The binder covered a largely helical face of a tRNA methyltransferase from Bacillales (the sequence may be one domain of the enzyme). This surface brought together both ends of the target chain and a stretch in between, with aromatic and aliphatic side chains lying among lysines, glutamates and glutamines.

Target sequence: MKIFENIINHKVSTITTEELLKYAKQFQISINQTQAKQIANYLRGKQVNIFQDSERSKIIKEIAKIAGPDTAREVNKLFMQFTK

Starting design, a 93-residue minibinder: DEEEELELTLAQFRAMIQLFFDLFREFLRIIRRRRESGEEVDEEEIREAYREFLRAFRQFLRNSRNEREYRRVFDLEDIEERFRELFEEVLNQ

Backbone model:
């Protein structure tokens, strides 16, 4: 049972635009409000599992489409802090 | 291996600490909500989840290439003790 993984996945699937902007600022990742809204809308309500490689890759690819490859690379580095 | 390519800045490291606290508070909120609803709480499952959290936090610390410098800025032992205090407070309620 991986309760803590479920907590992380739940946070990803419920992240608000405001929360995403707050974390982006704290992590010094370039995301503007329009991009943050698009990313949050993509994630909201999905049962994402960032601990599965294929699901994580889909998320990162979508972030790259919305906010560019550099931003996606930075977000992936943060996911890797938990998945290693 | 170039350490700078994989290294978090000090600001990013601080942000990770805050994120671990945010996630931990969410974990504690779930436990409290289960108890308030009269739901059975499997203590061993909860303790295993806590061990998972600590393993992830400790792994994050070990992956930080300048951990020694970060220990001078952050009292990392106090942070882990804070997690333990909060966890045991919830278990004892």
């Amino acid at each position: 049972m991986k309760i803590f993984e479920n907590i992380i996945n739940h946070k990803v699937s419920t992240i608000t635009t405001e929360e995403l902007l707050k974390y982006a600022k704290q992590f010094q990742i370039s995301i503007n409000q329009t991009q943050a809204k698009q990313i949050a809308n993509y994630l909201r309500g999905k049962q994402v599992n960032i601990f599965q490689d294929s699901e994580r890759s889909k998320i990162i690819k979508e972030i790259a489409k919305i906010a560019g490859p550099d931003t996606a690379r930075e977000v992936n580095k943060l996911f890797m802090q938990f998945t290693k | 291996d170039e350490e700078e390519e994989l290294e978090l800045t000090l600001a990013q490291f601080r942000a990770m600490i805050q994120l671990f606290f945010d996630l931990f508070r969410e974990f504690l909120r779930i436990i409290r909500r289960r108890r308030e609803s009269g739901e059975e709480v499997d203590e061993e499952e909860i303790r295993e989840a806590y061990r998972e959290f600590l393993r992830a936090f400790r792994q994050f610390l070990r992956n930080s290439r300048n951990e020694r410098e970060y220990r001078r800025v952050f009292d990392l032992e106090d942070i882990e003790e804070r997690f333990r205090e909060l966890f045991e407070e919830v278990l004892n309620q």

All structures and outcomes here were computed, and none was measured. The binder met the target with its first two helices. Each trial edited the parent sequence, meaning the best design up to that point, and was compared with it.

## Trial 1: A15P/F20K/E52R

In helix 1, Ala15 lay against the target's Gln26 and Phe27, and Phe20 against its Phe82. In helix 2, Glu52 touched the target's Lys2 and hydrogen-bonded to its Phe4 backbone. With A15P/F20K/E52R, predicted binding deteriorated sharply. No reliable pose emerged. A proline within a helix, a charge in a hydrophobic contact and a charge reversal could each have been responsible.

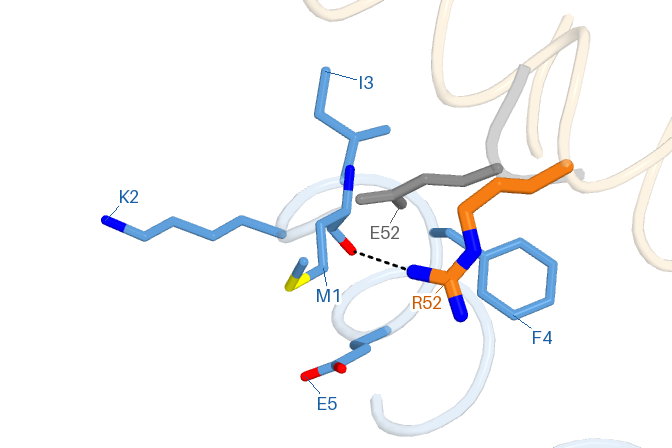
E52R near target residues Met1 to Glu5, with the old side chain gray, the new one orange and the target's residues blue. Each close-up shows one of several predicted models, with close polar atoms joined by dashes; the text goes by what most predictions agree on, which may be fewer bonds.

## Trial 2: Q12V/Q59W

Gln12 (helix 1) rested on the target's Phe27 and hydrogen-bonded to its backbone, while Gln59 (helix 2) grazed the target's Lys84. Modelled engagement of the target by the Q12V/Q59W variant waned greatly. Trp59 leaned on that lysine, but Val12 hardly reached the phenylalanine. Valine's short, nonpolar side chain cannot hydrogen-bond, which may explain part of the loss.

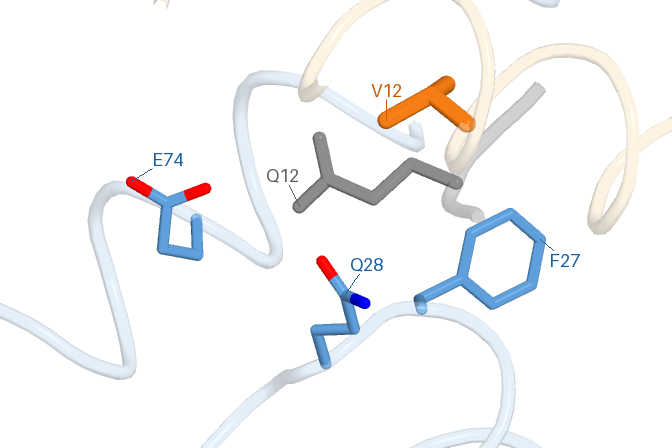
Q12V with the target's Phe27, Gln28 and Glu74.

## Trial 3: L23E/F27Q

In helix 1, Leu23 contacted the target's Phe4, Ile8 and Phe82, and the binder's Phe27 contacted the target's Ile7. In the presence of L23E/F27Q, predicted binding appeared severely diminished. The complex could not be placed with confidence. Burying a carboxylate among hydrophobic side chains was a plausible cost, though the glutamine may have contributed.

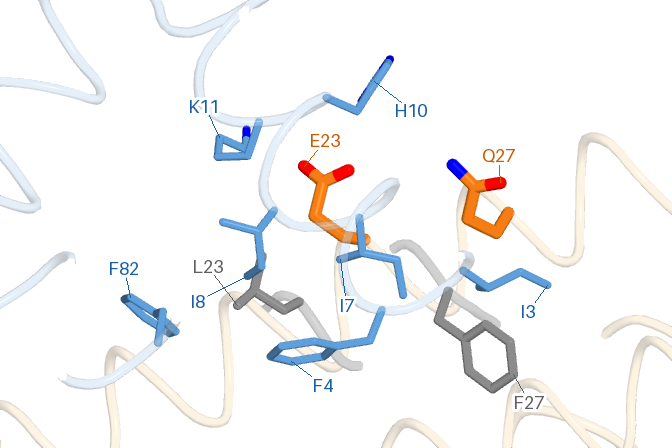
L23E/F27Q with the target's Phe4, Ile7, Ile8 and Phe82.

## Trial 4: D22S/L23W

Asp22 hydrogen-bonded to the target's Tyr23, next to the hydrophobic contacts of the binder's Leu23. The D22S/L23W variant's predicted affinity was roughly maintained, and the parent sequence stayed. Ser22 lost the hydrogen bond and only brushed the target's Lys11. Trp23 kept all the leucine's partners and added the target's Ile7, so extra packing may have offset the polar loss.

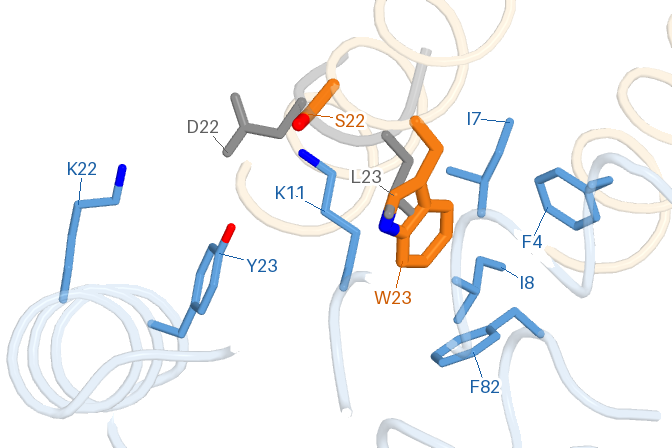
D22S/L23W with the target's Phe4, Ile7, Ile8, Lys11, Tyr23 and Phe82.

## Trial 5: L19R/F53I

Leu19 (helix 1) sat among the target's Tyr23, Phe27 and Phe82, and Phe53 (helix 2) lay on the target's Phe4. The L19R/F53I mutant looked like a long step backward in the predictions. It gave no dependable pose. Arginine probably suited the aromatic cluster poorly, and isoleucine removed a ring that may have mattered too.

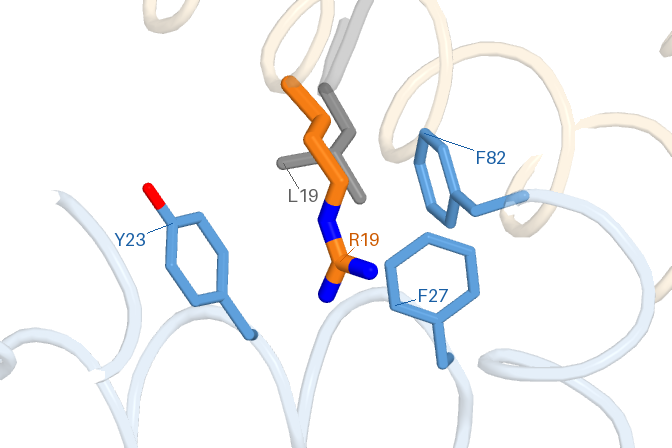
L19R with the target's Tyr23, Phe27 and Phe82.

## Trial 6: Q12R/M16F

Gln12 held the backbone of the target's Phe27, and one turn along, Met16 touched the target's Phe27, Gln81 and Phe82. With Q12R/M16F, predicted binding improved, and this became the parent sequence.

Arg12 hydrogen-bonded to the backbone of the target's Phe27 and Gln28 and formed a salt bridge with its Glu74. Phe16 lay against both target phenylalanines. A long cationic donor and a ring among rings both made chemical sense, but their shares of the gain could not be separated.

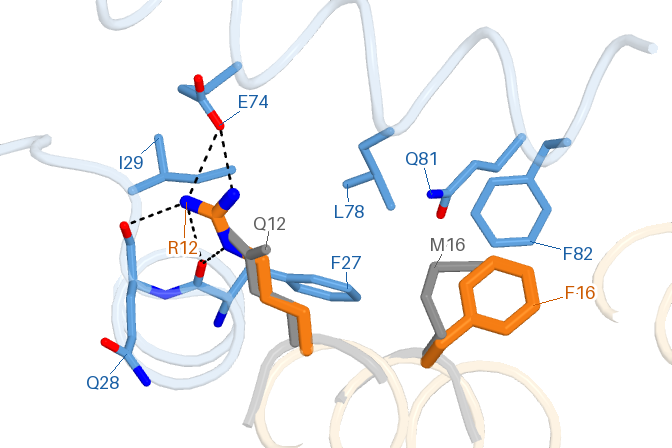
Q12R/M16F with the target's Phe27, Gln28, Glu74 and Phe82.

## Trial 7: A11I/R55E

Ala11 (helix 1) scarcely reached the target's Gln26 and Gln28, and Arg55 (helix 2) rested on its Met1. Computed engagement by the A11I/R55E variant intensified, and both edits were carried forward. Ile11 settled against the target's Gln28, while Glu55 made only slight contact with the methionine. Isoleucine may have filled spare room, and an acid may have better suited the target's positively charged amino terminus.

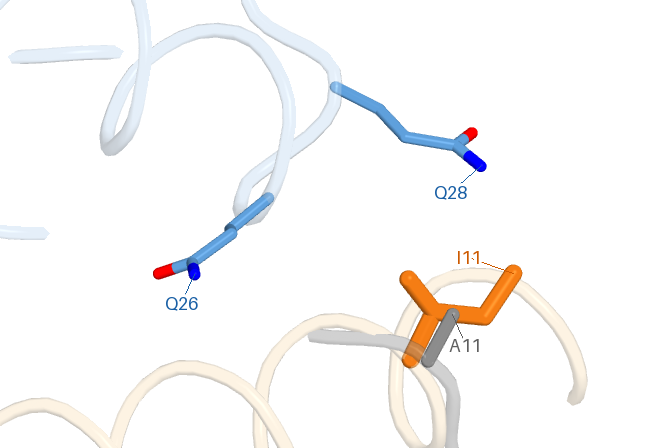
A11I with the target's Gln26 and Gln28.

## Trial 8: F53Y/E55P

Phe53 now contacted the target's Phe4 and Ile7, and Glu55 skimmed its Met1. In the presence of F53Y/E55P, modelled binding appeared greatly diminished. Tyr53 kept both partners, Pro55 had no stable contact, and the bond from Asp22 to the target's Tyr23 disappeared. Proline probably strained helix 2, although a hydroxyl in a hydrophobic site could also have been costly.

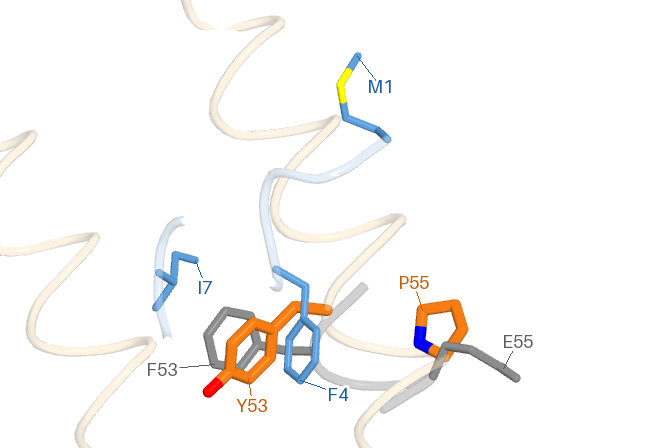
F53Y/E55P with the target's Met1, Phe4 and Ile7.

## Trial 9: A56V/Y70V

Ala56 (helix 2) touched the target's Phe4, whereas Tyr70 (helix 3) had no lasting contact with the target. The A56V/Y70V variant's expected affinity was about the same, and neither edit was kept. Val56 reached the target's Met1 as well as its Phe4, and Val70 stayed off the interface. Gains and losses of packing elsewhere may have cancelled.

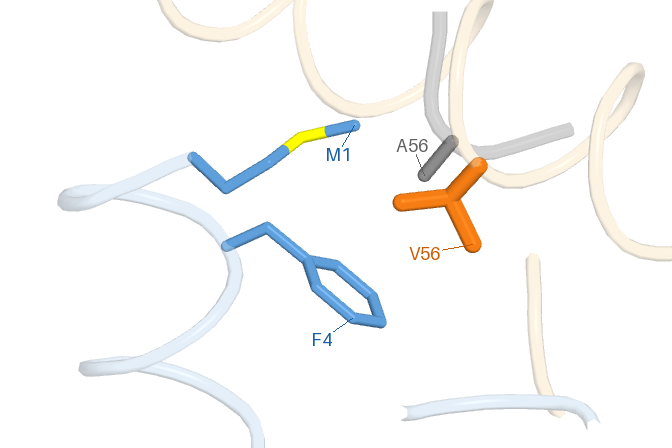
A56V with the target's Met1 and Phe4.

## Trial 10: D22Q/E52I

Asp22 paired with the target's Lys22 and Tyr23. Glu52 lay against the target's Met1 and Ile3 and hydrogen-bonded to the backbone of its Lys2, Ile3 and Phe4. The D22Q/E52I mutant looked like a step backward in predicted binding. Gln22 had no persistent partner, and Ile52 touched only the target's Ile3. The loss of polar anchors on both helices was the likely reason.

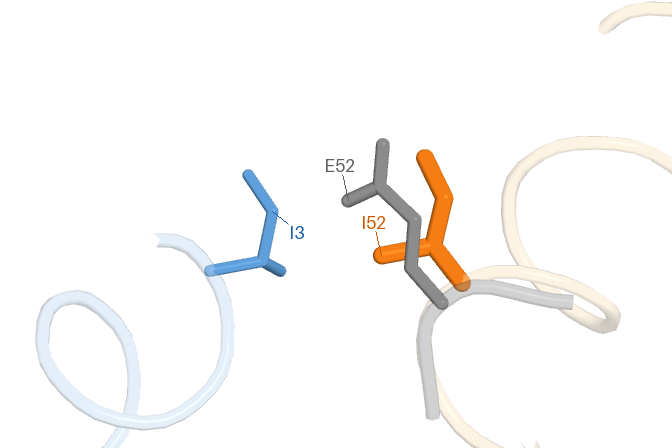
E52I with the target's Ile3, the old binder laid onto the new pose.

## Trial 11: L23I/F27H/A56V

Leu23 contacted the target's Ile7, Ile8 and Lys11, the binder's Phe27 met the same Ile7, and Ala56 touched the target's Phe4. With L23I/F27H/A56V, predicted binding improved, giving a new parent sequence.

Ile23 retained the target's Ile8 and Lys11, His27 its Ile7, and Val56 spanned its Met1 and Phe4. The contacts did not clearly explain the gain. A56V had brought no advantage alongside Y70V, so the helix 1 edits or the combination may have mattered.

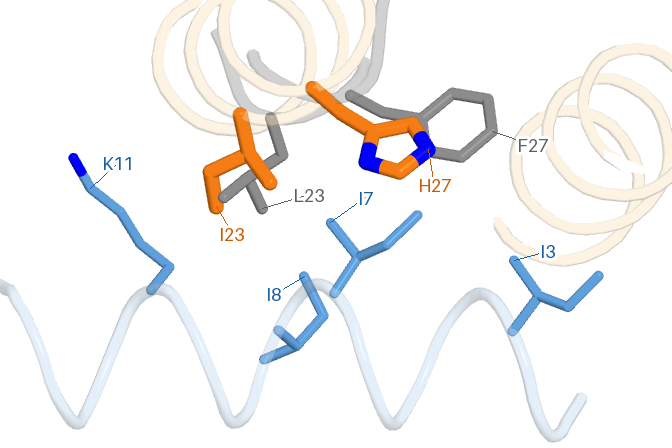
L23I/F27H with the target's Ile3, Ile7, Ile8 and Lys11.

## Trial 12: E36D/Q59R

Glu36 (helix 1) had no regular partner on the target, and Gln59 just reached the target's Met1. Predicted engagement by the E36D/Q59R variant persisted essentially unchanged, so the parent sequence stood. Asp36 remained clear of the target. Arg59 rested on the target's Lys84 and hydrogen-bonded to its backbone, but Glu52 lost its bond to the target's Lys2, perhaps an even trade.

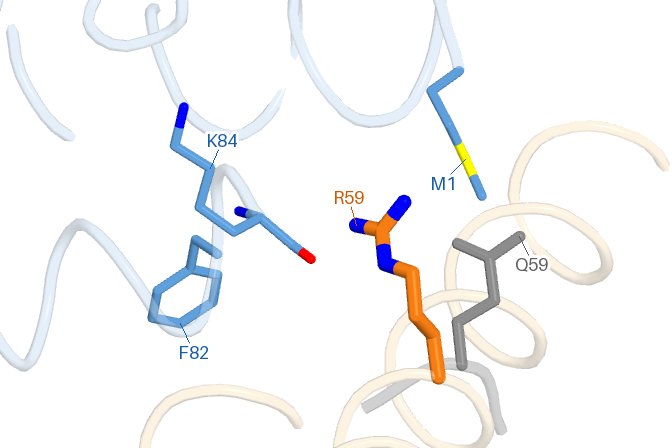
Q59R with the target's Met1, Phe82 and Lys84.

## Trial 13: D22Y/F60A

Asp22 bridged to the target's Lys22 and hydrogen-bonded to its Tyr23, while Phe60 (helix 2) covered the target's Gln81 and Phe82. In the presence of D22Y/F60A, computed binding appeared diminished. Tyr22 exchanged those links for a hydrogen bond to the target's Glu19, and Ala60 was almost out of reach of the phenylalanine. Losing the salt bridge, the ring's packing or both probably accounted for the decline.

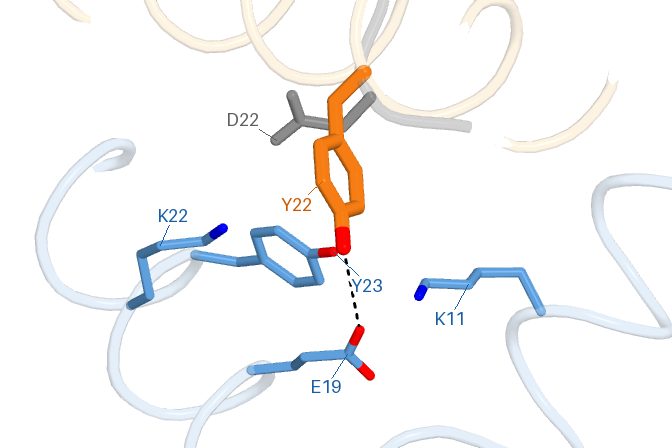
D22Y with the target's Lys11, Glu19, Lys22 and Tyr23.

## Trial 14: Q18N/Q59R

Gln18 (helix 1) and Gln59 made only glancing contact, with the target's Gln26 and Met1 respectively. The Q18N/Q59R variant's modelled affinity was broadly maintained, and the edits were dropped. Asn18 stayed marginal. Arg59 again bonded to the backbone of the target's Lys84 as Glu52 released that of its Lys2, suggesting the same trade as before.

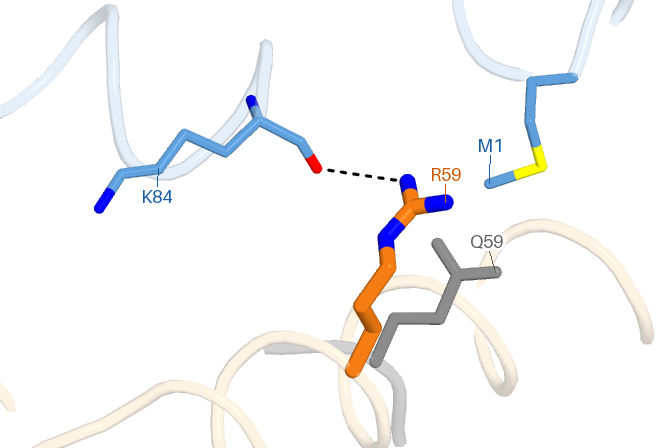
Q59R with the target's Met1 and Lys84.

## Trial 15: A15F/F20L

Ala15 fitted against the target's Gln26 and Phe27, and Phe20 now lay on the target's Phe4. In the predictions, the A15F/F20L mutant looked like a setback. Both new residues kept those partners, but Phe16 and Leu19 lost the target's Phe27, and Leu19 also lost its Tyr23. The bulkier Phe15 may have pushed helix 1 away, though an effect of the smaller Leu20 was not excluded.

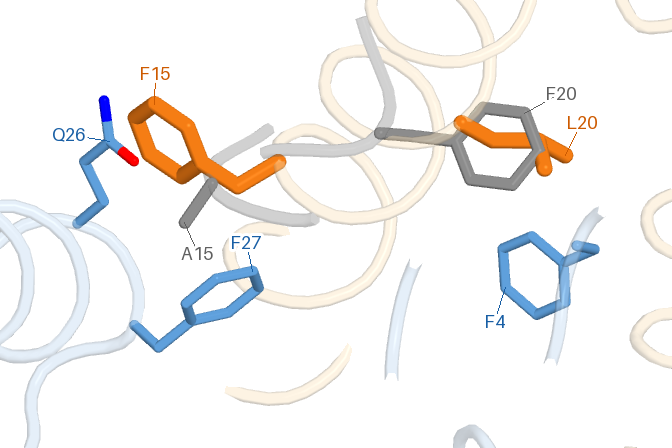
A15F/F20L with the target's Phe4, Gln26 and Phe27.

## Trial 16: I11F/A49S/E52H

Ile11 touched the target's Gln28, Ala49 (helix 2) brushed its Ile3 and Ile7, and Glu52 held its amino-terminal backbone. With I11F/A49S/E52H, predicted binding deteriorated steeply. Phe11 kept its partner, Ser49 had none, and His52 hydrogen-bonded only to the target's Phe4. Asp22 also lost its polar links. Histidine probably could not match a carboxylate at accepting bonds from successive backbone amides, but the other edits may have shared the blame.

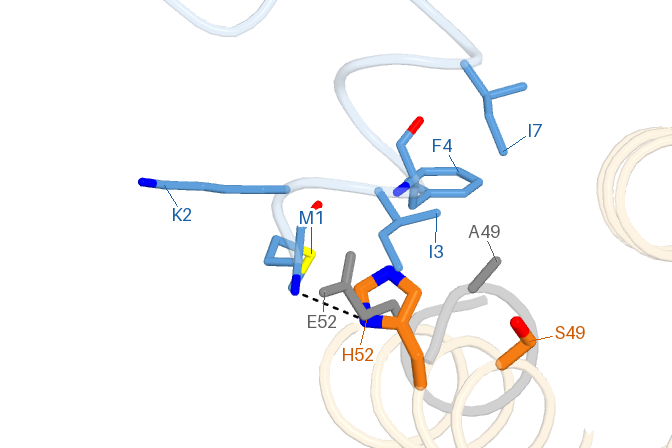
A49S/E52H with the target's Met1, Lys2, Ile3, Phe4 and Ile7.

## Trial 17: F16N/V56S/F60Y

Phe16 contacted the target's Phe27 and Phe82, Val56 its Met1 and Phe4, and Phe60 its Gln81 and Phe82. Modelled engagement by the F16N/V56S/F60Y variant waned markedly. Asn16 gained a hydrogen bond to the target's Gln81, but both Asn16 and Tyr60 lost the target's Phe82, and Ser56 lost its Met1. Making these hydrophobic contacts more polar probably cost more than the new bond returned.

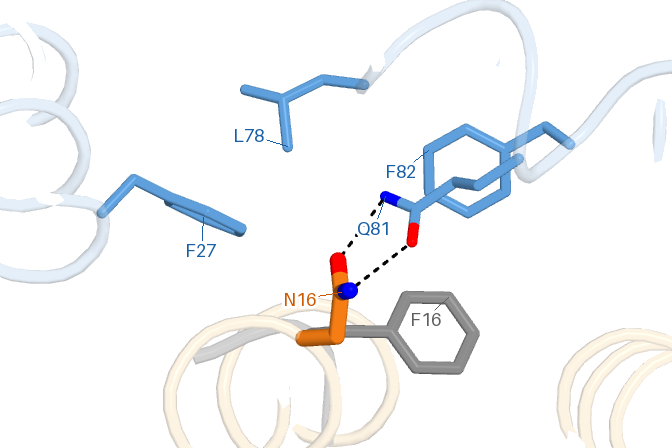
F16N with the target's Phe27, Leu78, Gln81 and Phe82.

## The best design

The best design came from trial 11 and carried A11I/Q12R/M16F/L23I/F27H/R55E/A56V. Its predicted binding was far better than that of the start, and its interface was modelled with confidence.

Final sequence: DEEEELELTLIRFRAFIQLFFDIFREHLRIIRRRRESGEEVDEEEIREAYREFLEVFRQFLRNSRNEREYRRVFDLEDIEERFRELFEEVLNQ

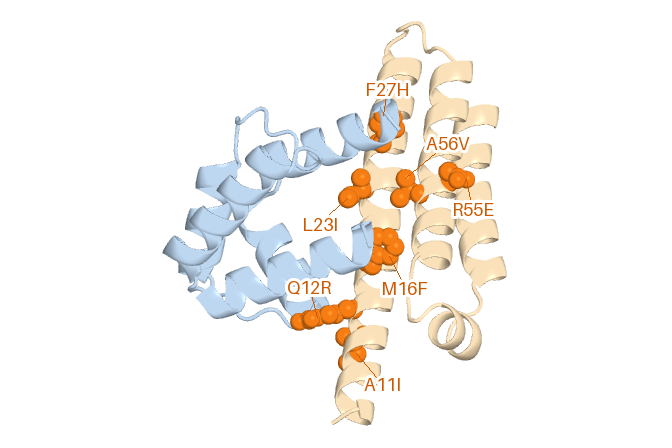
The whole final complex, with the target pale blue, the binder pale orange and the side chains that differ from the start as orange spheres.

## What the target wants

Because edits came in groups, the preferences at single positions are inferences. The predictions favored a hydrophobic centre: binder Phe16, Leu19 and Phe60 on the target's Tyr23, Phe27 and Phe82, and binder Phe20, Phe53 and Val56 around its Phe4. Binder position 23 suited a hydrophobic side chain, with even tryptophan tolerated, while position 27 accepted phenylalanine or histidine against the target's Ile7. Small Ala15 and aliphatic Ile11 fitted beside the target's Gln26 and Gln28.

Around that centre, the predictions favored polar anchors. Binder Arg12 reached the target's Glu74 and the backbone of its Phe27 and Gln28, and binder Glu52 held the amino-terminal backbone; every variant replacing Glu52 fared worse. Binder Asp22 complemented the target's Lys22 and Tyr23, although serine was tolerated alongside Trp23. Changes at binder positions 18, 36 and 70, and arginine at 59, made little apparent difference.

The predictions argued against proline in the contacting helices, charged or small polar residues in the hydrophobic centre, bulk at binder position 15, and giving up a backbone anchor for a nonpolar side chain.